# Designing a minibinder against a bacterial nucleotidyltransferase domain

The target is a bacterial nucleotidyltransferase domain-containing protein.

Target sequence: MTAPVKQIDIKPEELQAVRKILEKHVPEFDVCAFGSRVQWKASRTSDLDLVVMTDKPLSLLQLIDLKEDFSNSDLSFKVDLVDWGATSENFKKIIEKQAVLIHKGNSK

Starting binder sequence: QSEREIVEELLDAGYEAEKNPRDADAAEREMRRMLRMLRRRGGISSREIRALERYAERAERRYRRREARRRRRARRRARRRQ

All structures and effects on binding described here are computed predictions, not laboratory measurements.

## The binder's first helix and its neighbors

The first design puts asparagine in place of the binder's Arg4 and isoleucine in place of Leu11. Arg4 forms a salt bridge with the target's Asp83, hydrogen-bonds to its Leu58 backbone and rests against its Leu60, while Leu11 nestles among target residues Leu63, Ile64 and Lys67. The predicted effect on binding is strongly unfavorable, and the changes are dropped. No reliable bound arrangement emerges. Asparagine lacks arginine's reach and charge, and isoleucine branches closer to the backbone than leucine, so either could be responsible.

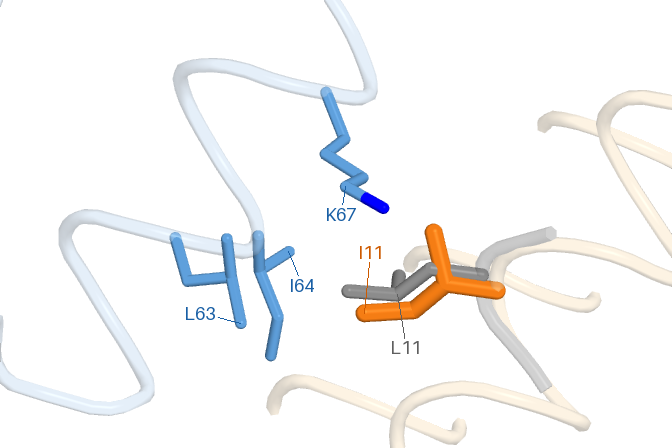
Isoleucine in place of Leu11 beside target Leu63, Ile64 and Lys67, with the old side chain gray, the new one orange and target residues blue. In every panel, a dashed line is a polar contact in that particular model; only those that persist from model to model count as bonds in the text.

Next come alanine in place of Arg4, the partner of target Asp83, and proline in place of Ala51, which touches target Ile64 from the binder's third helix. Following these changes, the modelled complex shows impaired binding, so neither is kept. Ala4 makes no stable contact, Pro51 meets target Leu61, and several other binder contacts with the target's leucines disappear. Both the missing arginine and proline's tendency to distort a helix are plausible causes.

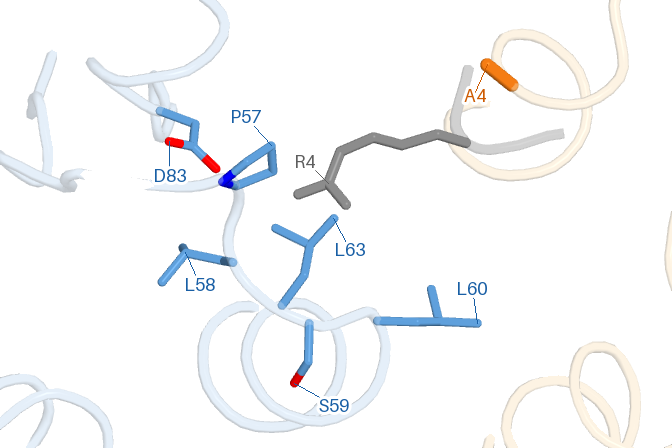
Alanine in place of Arg4, near target Leu58, Leu60 and Asp83.

Another design has glutamine in place of Asp12, which forms a salt bridge with target Lys78. If the binder takes on this change, its engagement is expected to weaken, so aspartate stays. Gln12 finds no lasting partner, suggesting that the negative charge is what makes this position useful.

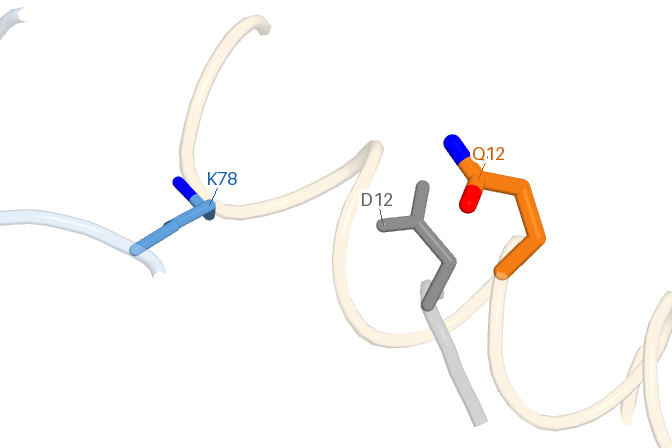
Glutamine in place of Asp12, beside target Lys78.

## The third helix at target Leu61 and Ile64

Glutamate in place of Arg47 reverses the charge of a binder residue lying against target Leu61. The predicted effect on binding is about neutral, and the change is not adopted. Glu47 still touches that leucine, though the binder's Arg62 no longer leans on target Asn72. The contact at position 47 probably depends on the carbon stem that both side chains share.

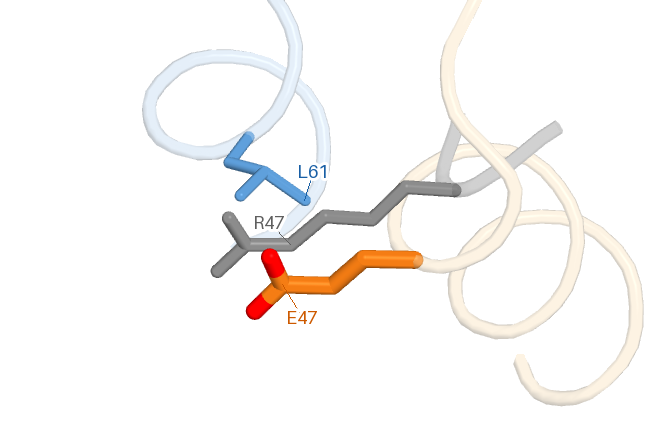
Glutamate in place of Arg47, beside target Leu61.

Farther along, histidine goes in place of Leu52, which sits against target Ile64. Following this change, computed binding is severely impaired, and the starting binder remains the best design so far. The variant cannot be placed on the target with confidence. A polar ring may be a poor fit where two oily side chains met, and it might also disturb the binder's own packing.

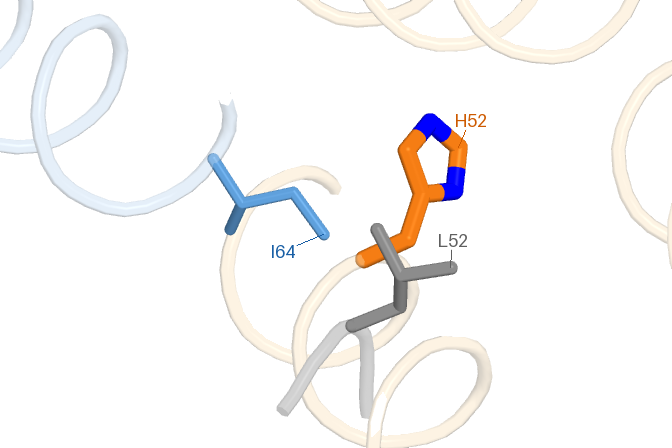
Histidine in place of Leu52, beside target Ile64.

## Along the target helix from Leu60 to Asn72

The next design puts isoleucine in place of Glu18, a first-helix residue that only grazes target Ser71. With this change, engagement is predicted to be enhanced, making this the best design so far, and Ile18 is carried forward. It too just brushes the serine. Elsewhere, the binder's Arg62 gains a hydrogen bond to the backbone of target Asn72, and its Tyr55 loses contact with target Lys67. These small shifts do not clearly explain the gain.

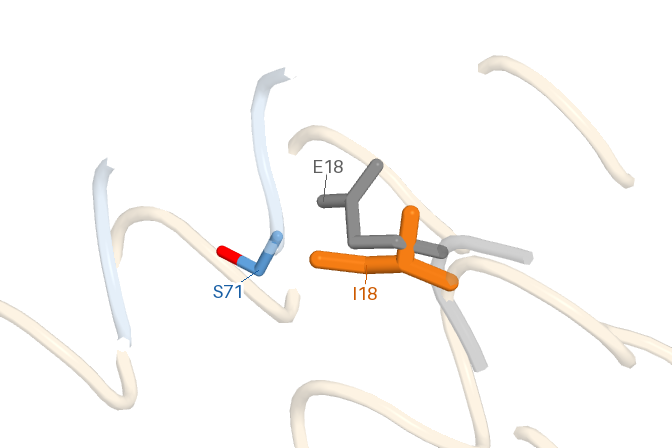
Isoleucine in place of Glu18, beside target Ser71.

On that background come methionine in place of Glu48, which lies across target Leu60 and Leu61, and histidine in place of Arg58, which forms a salt bridge with target Glu68. Their computed effect on binding is very unfavorable, and both are discarded. Met48 keeps the leucine contacts and reaches target Ile64, His58 hydrogen-bonds to target Glu68, and the binder's Ile44 comes away from target Leu60. The lost salt bridge or the altered packing could be the cause, and this pair cannot separate them.

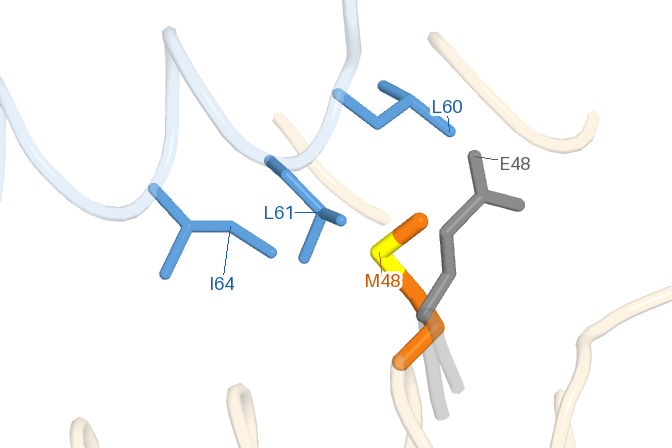
Methionine in place of Glu48, near target Leu60, Leu61 and Ile64.

Leucine in place of Tyr55 changes a binder residue that rests on target Glu68. The modelled complex then binds far less well, so tyrosine stays. Leu55 only skims target Ser71, and the binder's Arg62 lets go of target Asn72, although binder residues Val7, Lys19 and Arg58 pick up new contacts. The broad ring may span a gap that leucine cannot, keeping the third helix seated.

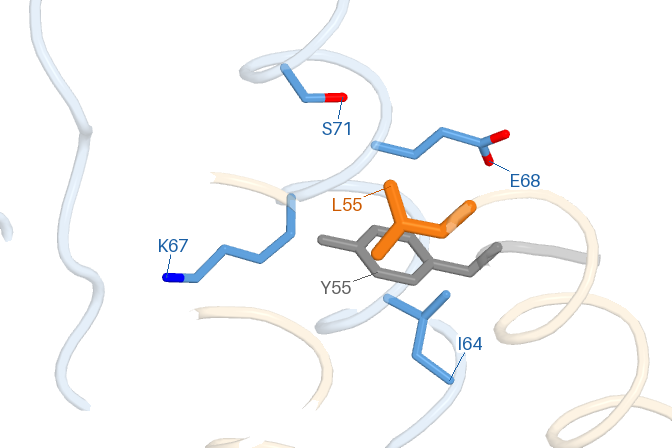
Leucine in place of Tyr55, near target Ile64, Lys67, Glu68 and Ser71.

## The target loop around Lys78

The following design has arginine in place of Glu16 and valine in place of Lys19. Glu16 forms a salt bridge with target Lys78, and Lys19 hydrogen-bonds to the target backbone at Ser73 and Leu75. If the binder takes on both, its engagement is expected to improve, and they join Ile18 in the best design so far.

Arg16 now lies along target Lys78, Val19 meets target Phe77 and Lys78, and the binder's Asp12 adds close packing to its salt bridge with that lysine. Covering the aromatic ring and the lysine's carbon stem may be worth more than polar bonds that compete with water, though neither change can be credited alone.

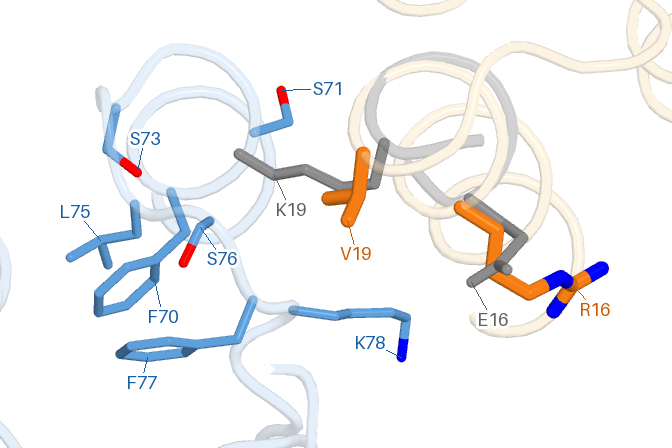
Valine in place of Lys19 and arginine in place of Glu16, near target Ser73, Leu75, Phe77 and Lys78.

## The patch around target Leu60, Leu63 and Asp83

Methionine in place of Arg4 is next paired with aspartate in place of Glu8. The arginine links target Leu58, Leu60 and Asp83, and the glutamate touches target Leu63. The predicted effect on binding is heavily unfavorable, and the pair is set aside. Met4 hardly reaches target Leu60, while Asp8 forms a salt bridge with target Lys67. That new bridge apparently cannot make up for the contacts given away.

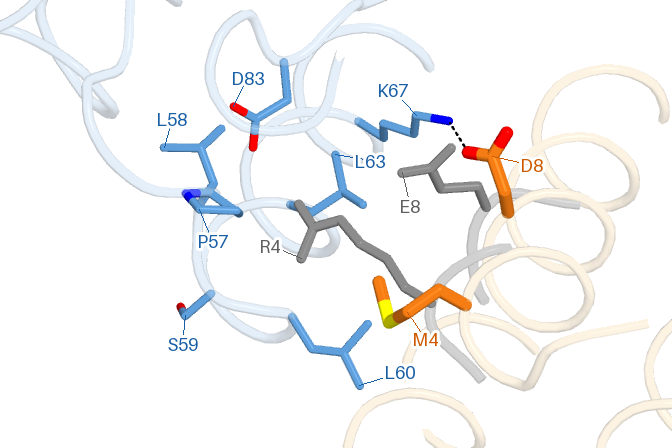
Methionine in place of Arg4 and aspartate in place of Glu8, near target Leu58, Leu60, Leu63, Lys67 and Asp83.

Valine in place of Glu8 alters only that neighbor of target Leu63. Following this change, modelled binding is essentially unchanged, and glutamate is retained. Val8 makes just glancing contact with the leucine, so neither the charge nor the packing of Glu8 seems essential.

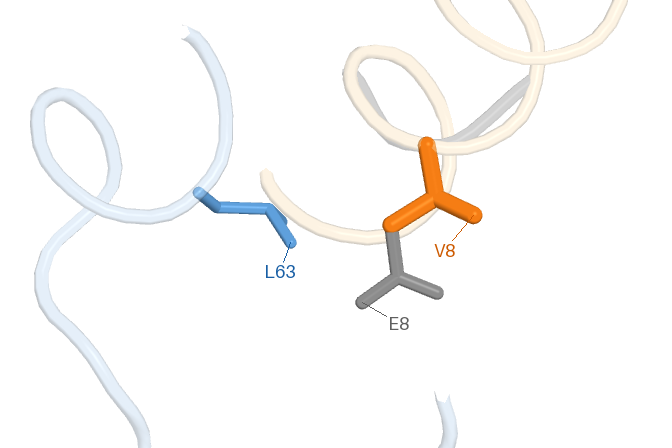
Valine in place of Glu8, beside target Leu63.

Methionine in place of Arg4 returns, again replacing the partner of target Asp83, now with phenylalanine in place of Val19, which touches target Phe77 and Lys78. With both, engagement is predicted to be impaired, and neither is carried forward. Met4 rests on target Leu60 without arginine's polar bonds. Phe19 keeps valine's contacts and adds target Ser76, while the binder's Asp12 loses its packing against target Lys78. The missing arginine is a likely cause, but the larger ring's effect is not isolated.

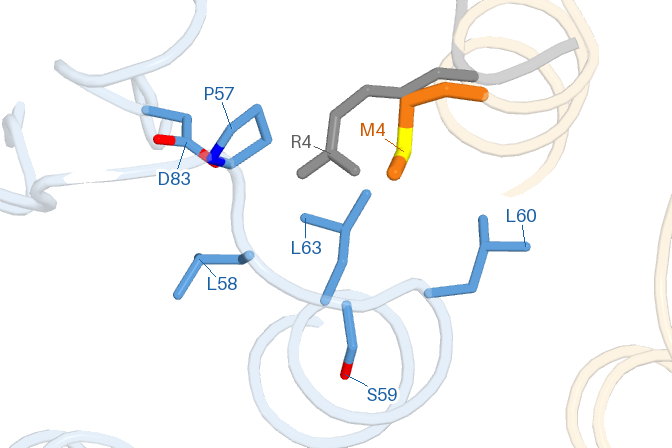
Methionine in place of Arg4, near target Leu58, Leu60 and Asp83.

Alanine in place of Val7 shortens another binder side chain that touches target Leu60. The computed effect on binding is roughly nil, and valine stays. Ala7 still reaches the leucine, although the binder's Ala51 loses touch with target Ile64. A small nonpolar group appears to be enough here.

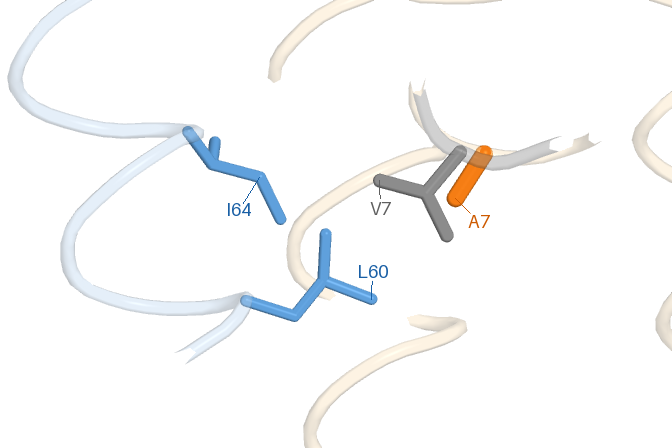
Alanine in place of Val7, near target Leu60 and Ile64.

Another design combines aspartate in place of Arg4 with leucine in place of Val7. Both old residues touch target Leu60, and the arginine also bonds to target Leu58 and Asp83. Following these changes, predicted binding falls sharply, so both are dropped. There is no trustworthy bound structure to inspect. Aspartate may repel target Asp83, and leucine may crowd a spot where alanine suffices.

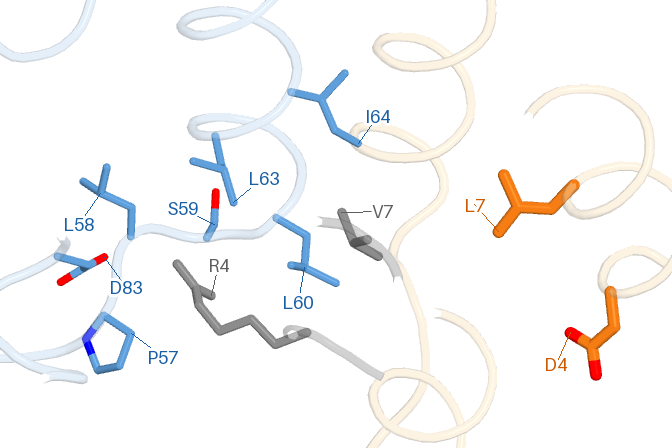
Aspartate in place of Arg4 and leucine in place of Val7, laid onto the earlier design's pose near target Leu58, Leu60 and Asp83.

## Either side of target Ile64

Proline goes in place of Leu11, the binder residue set among target Leu63, Ile64 and Lys67. If the binder takes this on, its engagement is expected to be greatly impaired, so leucine remains. No convincing placement on the target is found. Proline offers less nonpolar reach and cannot donate a backbone hydrogen bond, so it probably harms both the contact and the helix.

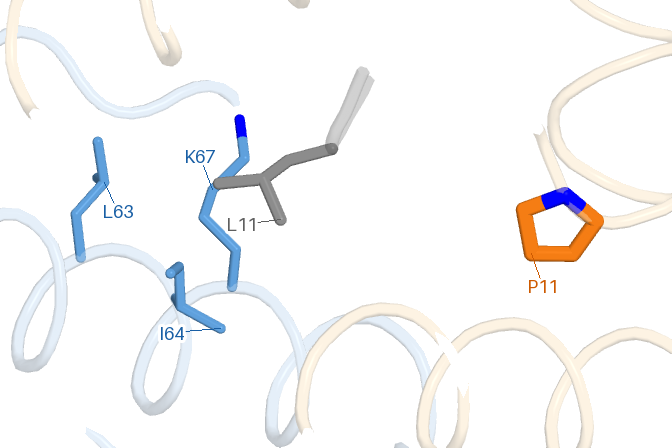
Proline in place of Leu11, laid onto the earlier design's pose near target Leu63, Ile64 and Lys67.

Methionine in place of Glu48 now appears by itself, at the position spanning target Leu60 and Leu61. Its predicted effect on binding is strongly unfavorable, and it is not kept. Met48 touches both leucines, but the binder's Ile44 again loses target Leu60. Methionine could therefore account for the earlier result with His58, whose own effect remains unknown. It may displace Ile44, though the contacts hardly explain so large a loss.

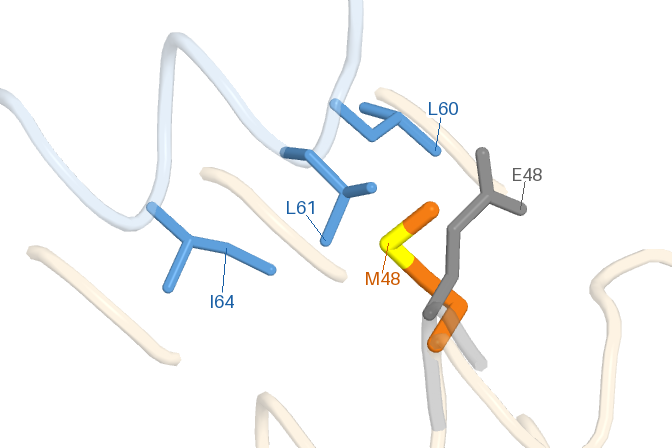
Methionine in place of Glu48, beside target Leu60, Leu61 and Ile64.

## What this target wants from a binder

The best design overall has isoleucine in place of Glu18, arginine in place of Glu16 and valine in place of Lys19. It is predicted to bind far better than the starting binder, with a confidently modelled interface.

Final sequence: QSEREIVEELLDAGYRAIVNPRDADAAEREMRRMLRMLRRRGGISSREIRALERYAERAERRYRRREARRRRRARRRARRRQ

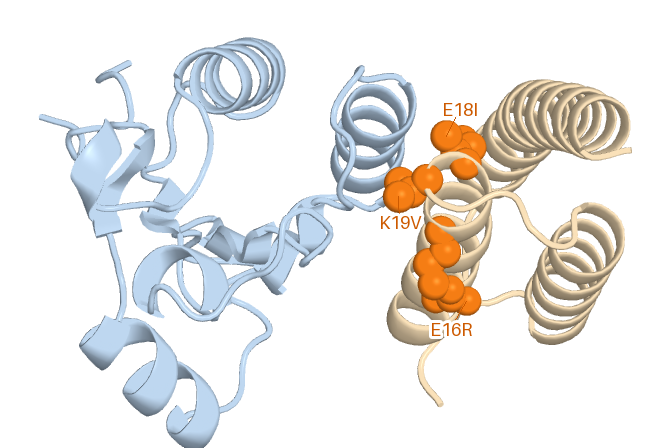
The whole final complex, with the target pale blue, the binder pale orange and the side chains that differ from the start as orange spheres.

On the binder's first helix, the predictions favor Leu11 against target Leu63 and Ile64, and a negative charge at position 12 for target Lys78. They also favor Arg4 for reaching the target's Asp83 and Leu58 backbone: every design without it fares worse, although each carries a second change. Arg16 and Val19 are favored as a pair at the target's Phe77 and Lys78, and Ile18 helps for unclear reasons. The binder's Tyr15 contacts target Phe70 and hydrogen-bonds to the target's Val79 backbone, but its importance is untested.

On the third helix, the predictions favor nonpolar Leu52 at target Ile64, aromatic Tyr55 at target Glu68, and glutamate over methionine at position 48. The binder's Arg58 and Arg62 supply polar links to target Glu68 and Asn72, though neither is varied alone.

Binder positions 7, 8 and 47 tolerate alanine, valine and glutamate, respectively. The predictions argue against proline within the helices, a polar ring at position 52, and assuming that an oilier side chain must help simply because it faces the target's leucines.